# Nanobody edits against a Pantoea LuxR-type protein

The target is an HTH luxR-type domain-containing protein from Pantoea.

Target sequence: MELKNRHGQKVSLTTDEISLTWFFMTGMEMNKIADWMALPVHAAYYIKQRLMKKLGVKNNSEFIIWFINYRETSENEKAAQSIPERRVGIIK

Starting nanobody, numbered sequentially: DVQLQASGGGSVQAGGSLRLSCVASQNIFSDTLSGWYRQVPGSQRERVALIDDDFTDYAGSVEGRFTISRDNAKNSIYLQMNNLKPEDSAVYYCRAGGDYDYWGQGTQVTVSS

Backbone model:
Amino acid sequence: MELKNRHGQKVSLTTDEISLTWFFMTGMEMNKIADWMALPVHAAYYIKQRLMKKLGVKNNSEFIIWFINYRETSENEKAAQSIPERRVGIIK
Amino acid sequence: DVQLQASGGGSVQAGGSLRLSCVASQNIFSDTLSGWYRQVPGSQRERVALIDDDFTDYAGSVEGRFTISRDNAKNSIYLQMNNLKPEDSAVYYCRAGGDYDYWGQGTQVTVSS
């Protein structure tokens, strides 16, 4: 998956890097992330370190801030292009 | 959609060697951390070896005897198994992808005393 890092450069994330990003942003600890990915913990840290280098983020706080900005950009672009959707929660 | 085909198993005497191959139907091994697992009846599958670009990992029981390798041009990973022991007898499975569990059908390895 191709996206822009913190510095505006194009980078490509692997499937493992995408999956780890989503697990991490739910607040899941690295040992549990590794369990969900069926990897030993040191393999999960290898993927995370490689991913954070691609993104240009130096710590977890920068990683989270990058993700928040990435989501907002994606949600704004999707909302601008989408046909209006009915609210699913109205029919409880 | 992604299929993995494992082969190269068989019967050998202790101290022998086998080479397992796993061929993917698509170029998947360059996108995911991949490797080999094994299972003895009545037990859960256990990790044997993992590979990615500049990363390798081995279970302690096989370190120094087994070597994992990858050939991206052939969409393949391999497991060279040397100095085989009876406790290495198992069905060996190749795997690709963390969240998308693509598994091969397995290949039987039997090591006799």

All structures and binding outcomes here are computed predictions, not measurements.

## D99Y

Asp99, in the binder's CDR3, has no steady target contact. With tyrosine there, the design scores above the start and becomes the working design. Tyr99 only grazes target Thr15, Ser19 and Phe23, but the pose shifts: binder Asp31 meets target Thr14 and Thr15, and binder Arg95 hydrogen-bonds to the backbone of target Ala38. The benefit may be indirect.

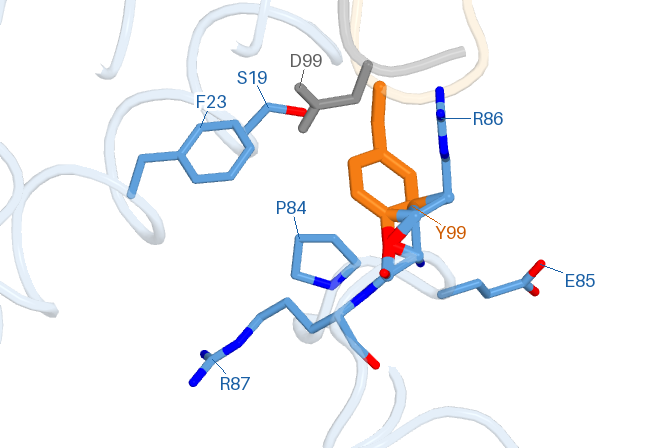
D99Y near target Ser19 and Phe23, with the old side chain gray, the new one orange and target residues blue. In every panel, a dashed line is a polar contact in that particular model; only those that persist from model to model count as bonds in the text.

## F55W/D57P/G98Q

Binder Phe55 rests against target His42, Ala43 and Tyr46, Asp57 hydrogen-bonds to His42, and the Gly98 backbone bonds to target Asp16. The predicted effect is strongly negative, leaving no reliable pose. Proline cannot supply aspartate's side-chain bond, though any of these edits could be responsible.

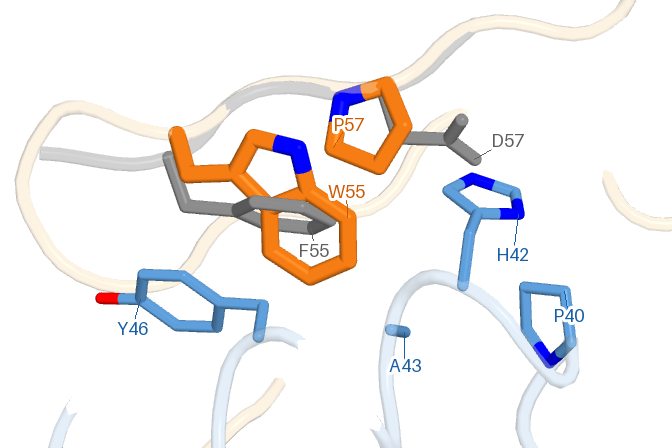
F55W and D57P with target Pro40, His42, Ala43 and Tyr46.

## G97T/Y99D

Binder Gly97 brushes target Asp16, while Tyr99 lies lightly against Thr15, Ser19 and Phe23. This design is far inferior by the score and has no dependable placement. It undoes the earlier gain at 99, and a branched threonine may also strain the loop.

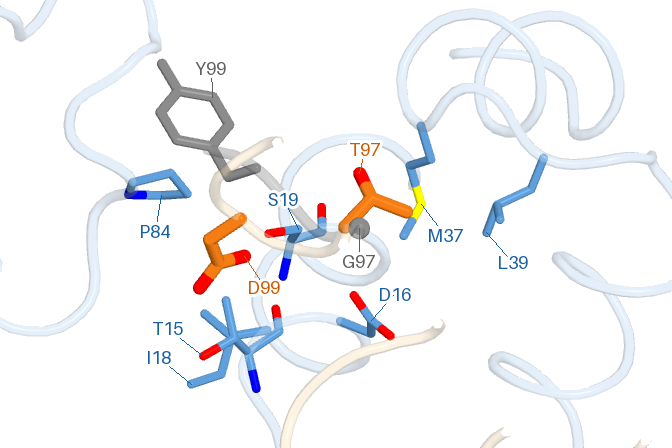
G97T and Y99D near target Thr15, Asp16 and Ser19.

## F55V

This edit alone shrinks the CDR2 side chain covering target His42, Ala43 and Tyr46. The modelled interaction gets much weaker, and the pose becomes uncertain. Valine is probably too short to span the helical surface that the phenyl ring covers.

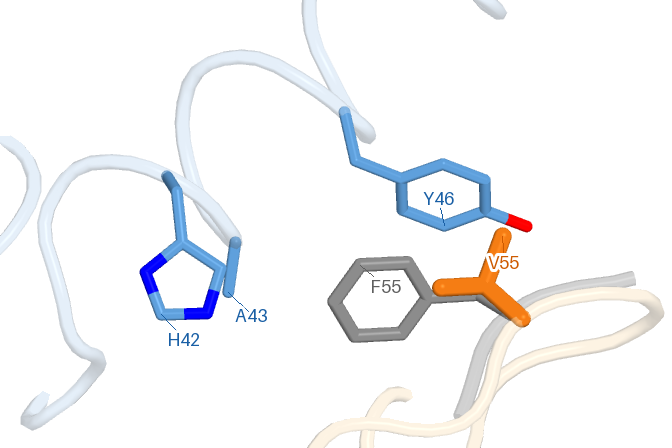
F55V beside target His42, Ala43 and Tyr46.

## D57T/R95L

Binder Asp57 bonds to target His42, and Arg95 to the backbone of target Met37 and Ala38. The pair is predicted to be very damaging, with no convincing complex. Leucine cannot donate arginine's hydrogen bonds and threonine may not reach His42, but their effects cannot be separated.

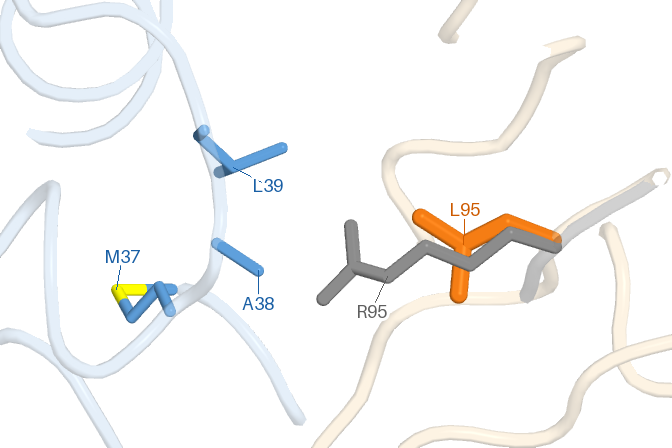
R95L beside target Met37, Ala38 and Leu39.

## D52L/G97P/Y100R

Binder Asp52 touches target Tyr46 and forms a salt bridge with Arg50, but also sits near the like-charged Asp16. Gly97 skims that same aspartate, and Tyr100 has no lasting contact. The modelled interaction gets much stronger, making this the working design.

In a shifted pose, Leu52 packs against Tyr46 and Arg50, Pro97 rests on Asp16, and Arg100 grazes Thr15. Binder Asp31 leaves Thr14 and Thr15 to pair with Arg50, which the Ser30 backbone also engages, and binder Leu33 meets target Leu39. Relief of charge repulsion and a stiffer CDR3 are plausible causes, though no edit is isolated.

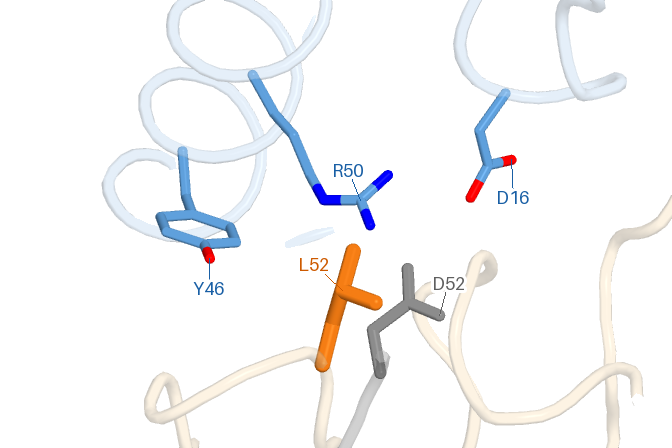
D52L among target Asp16, Tyr46 and Arg50.

## G98Y/Y99T

Binder Gly98 makes a backbone-to-backbone hydrogen bond with target Thr15, which Tyr99 just reaches. The predicted effect is positive, and both edits enter the working design. These local contacts persist. Elsewhere, binder Arg47 gains target Ala38 and Leu39, and Asp57 gains Pro40, while the Asp31 salt bridge disappears. The loop may be adjusting how the whole nanobody sits.

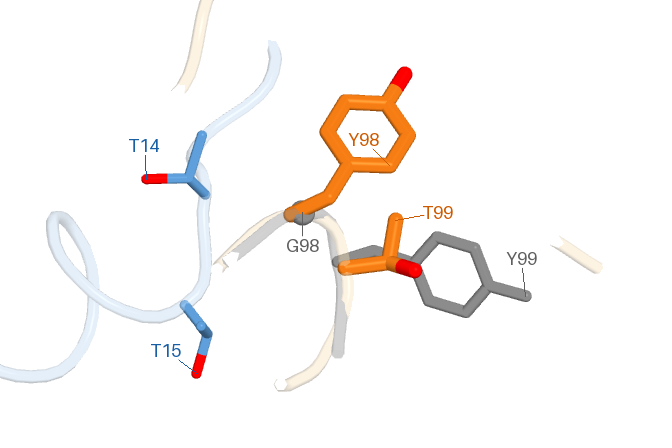
G98Y and Y99T next to target Thr14 and Thr15.

## L52V/D57N/Y98N

Binder Leu52 lies against target Tyr46 and Arg50, Asp57 engages Pro40 and His42, and Tyr98 holds the backbone bond to Thr15. The result scores far below the working design, without a trustworthy pose. Shorter reach at 52, lost charge at 57 or altered loop shape could each contribute.

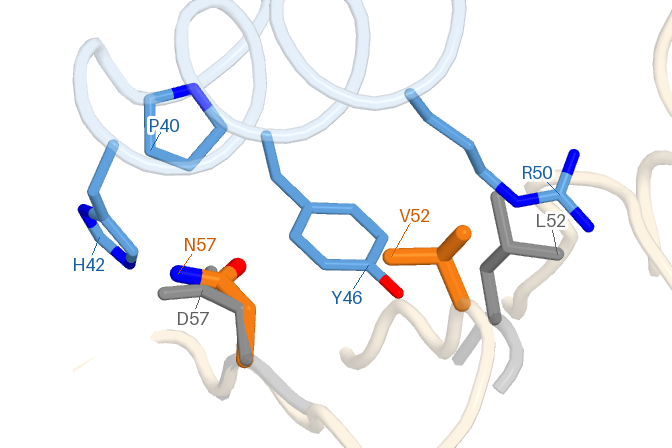
L52V and D57N with target Pro40, His42, Tyr46 and Arg50.

## D53Y/Y98L

Binder Asp53 hydrogen-bonds to target Tyr46 and pairs with Arg50, while Tyr98 bonds to Thr15 through its backbone. Replacing both is predicted to be severely damaging, and no clear pose emerges. Losing the salt bridge is a likely cost, although Y98L may share the blame.

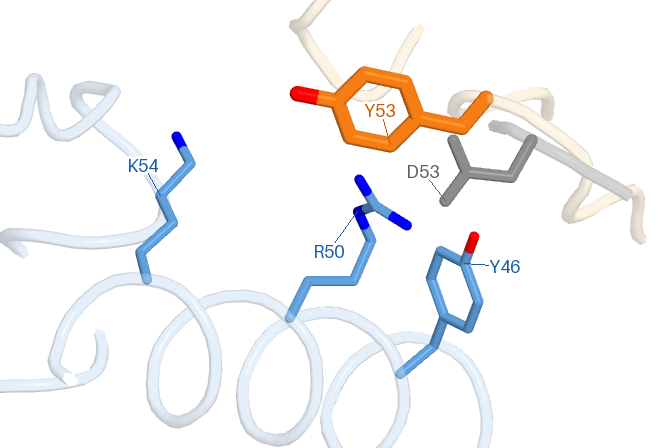
D53Y near target Tyr46, Arg50 and Lys54.

## L52I/T99M

Binder Leu52 contacts target Tyr46 and Arg50, and Thr99 lightly touches Thr15. This design is inferior by the score. Ile52 keeps the same partners and Met99 makes only glancing contacts, but binder Arg47 loses Ala38 and Leu39, and Asp57 loses Pro40. A small change in seating may explain the decline.

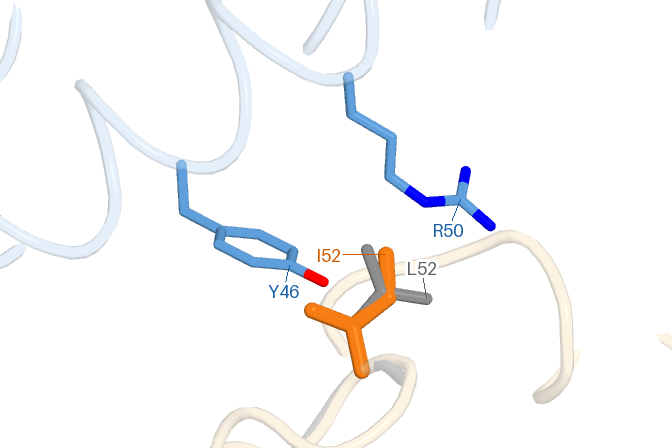
L52I against target Tyr46 and Arg50.

## L50H/Y98I

Binder Leu50 sits loosely by target Leu39, Pro40 and Ala43, and the Tyr98 backbone meets Thr15. The predicted effect is sharply negative, with the placement unresolved. Polar histidine may suit that nonpolar patch poorly, or isoleucine may distort CDR3.

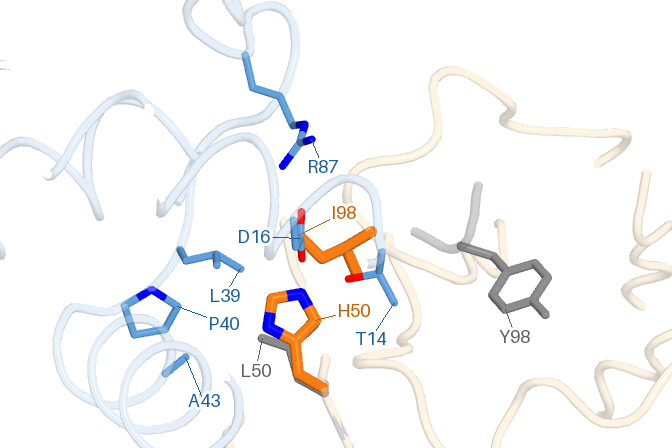
L50H and Y98I with target Thr14, Leu39, Pro40 and Ala43.

## D31M/D57E/R100I

Binder Asp31 skims target Thr14 and Arg50, Asp57 engages Pro40 and His42, and Arg100 grazes Thr15. The modelled interaction gets weaker. Met31 and Ile100 keep their faint contacts, while Glu57 retains Pro40 but loses the His42 bond, and binder Arg47 leaves Leu39. Glutamate's extra length may misplace the carboxylate.

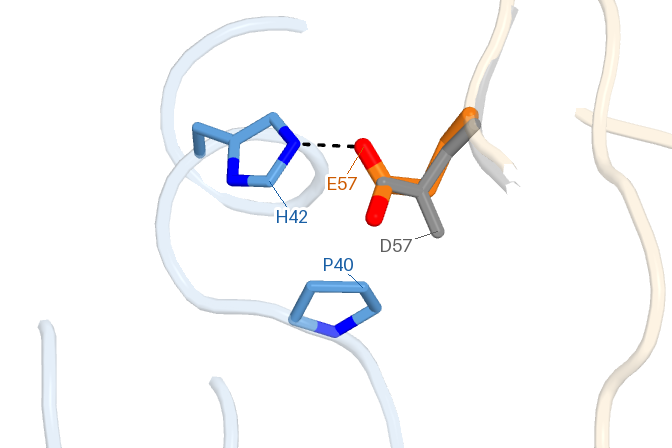
D57E beside target Pro40 and His42.

## L52F/F55V/Y98F

Binder Leu52 and Phe55 together cover target His42, Ala43, Tyr46 and Arg50, while Tyr98 bonds to Thr15. The design scores far below the working design and finds no reliable pose. F55V was very damaging alone in an earlier prediction, so little can be inferred about its companions.

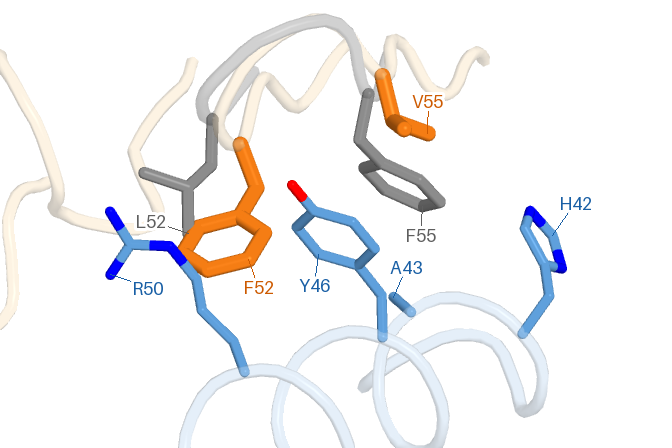
L52F and F55V along target His42, Ala43, Tyr46 and Arg50.

## L52F/F55Y/Y98L

The same binder residues change, Leu52 and Phe55 on the target's Tyr46 helix and Tyr98 at Thr15. The outcome is far inferior by the score, with an uncertain pose. Keeping a ring at 55 is not enough in this combination, and the cause remains unassigned.

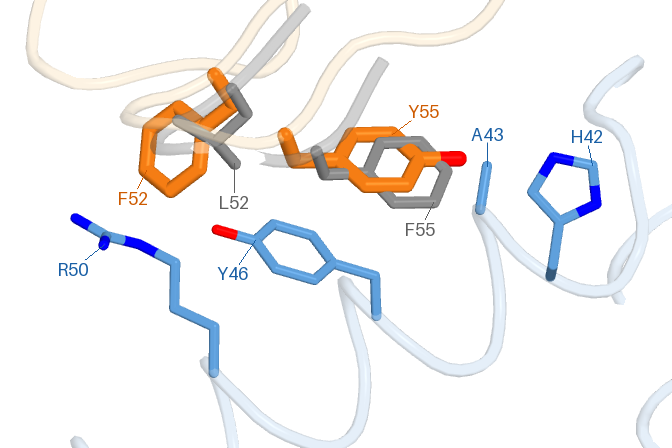
L52F and F55Y with target His42, Ala43, Tyr46 and Arg50.

## L52Y

Only binder Leu52, lying against target Tyr46 and Arg50, is replaced. The modelled interaction gets much weaker. Tyr52 hydrogen-bonds to target Thr14 and Glu17 and packs against Tyr46 and Ile47, but binder Ser30 loses Arg50, and Arg47 loses Ala38 and Leu39. The larger ring seems to make its own contacts at the expense of the wider fit.

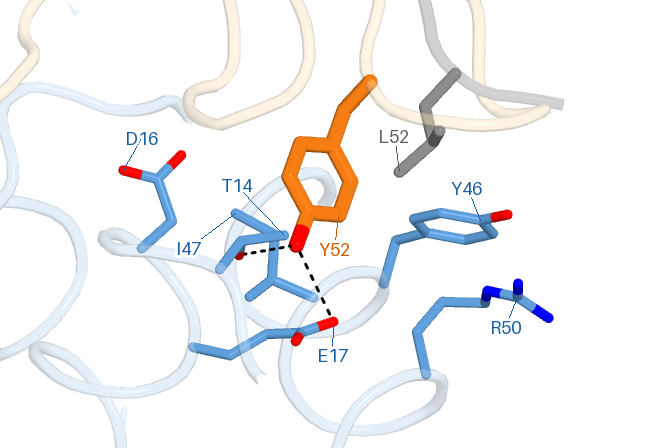
L52Y among target Thr14, Glu17, Tyr46, Ile47 and Arg50.

## L52F/D101E

Binder Leu52 rests on target Tyr46 and Arg50, and Asp101 forms a salt bridge with target Arg87. These edits are predicted to be highly damaging. Neither new residue holds a steady contact, and the same Ser30 and Arg47 contacts disappear as with L52Y. That resemblance suggests trouble with a ring at 52, though Glu101 may contribute.

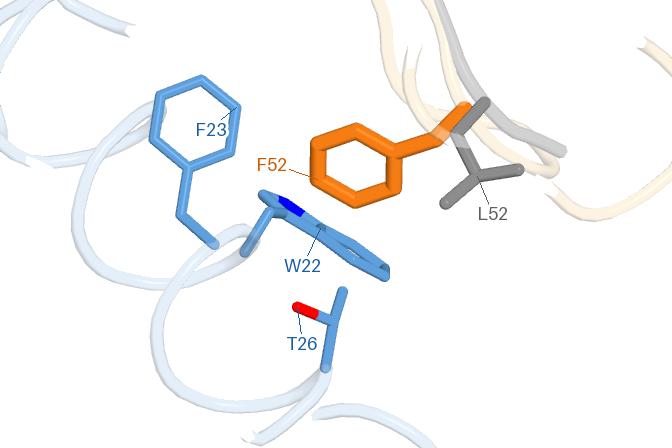
L52F with target Trp22, Phe23 and Thr26.

## The resulting design

The best design carries D52L/G97P/G98Y/Y99T/Y100R. It scores far above the start, and its predicted interface is confident.

Final sequence: DVQLQASGGGSVQAGGSLRLSCVASQNIFSDTLSGWYRQVPGSQRERVALILDDFTDYAGSVEGRFTISRDNAKNSIYLQMNNLKPEDSAVYYCRAPYTRDYWGQGTQVTVSS

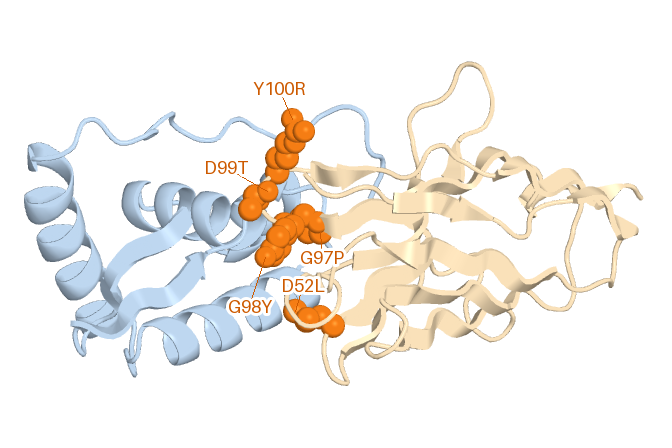
The final complex, with the target pale blue, the binder pale orange and the changed side chains as orange spheres.

## What the predictions favor

On the target helix running from His42 to Arg50, the predictions favor nonpolar cover flanked by short acidic side chains. Binder Phe55 supplies a ring and Leu52 a medium aliphatic group, while Asp53 pairs with Arg50 and Asp57 bonds to His42. Evidence is clearest at 52 and 55, where edits were tested alone.

In CDR3, they favor Pro97 against target Asp16 and the Tyr98 backbone bonded to Thr15. Binder Arg95 now pairs with Asp16 despite lying near target Arg87, which Asp101 engages. Positions 99 and 100 make little contact and may act through loop shape.

The framework also contributes, though it was never edited. Binder Arg47 meets target Ala38 to Pro40, and binder Tyr37, Gln44, Arg45 and Trp103 hold the target's tail from Gly89 to Ile91.

The predictions argue against valine at 55 and aromatic rings at 52. Replacing Asp53, Asp57, Arg95 or Tyr98 also looks risky, although each was changed only alongside other edits.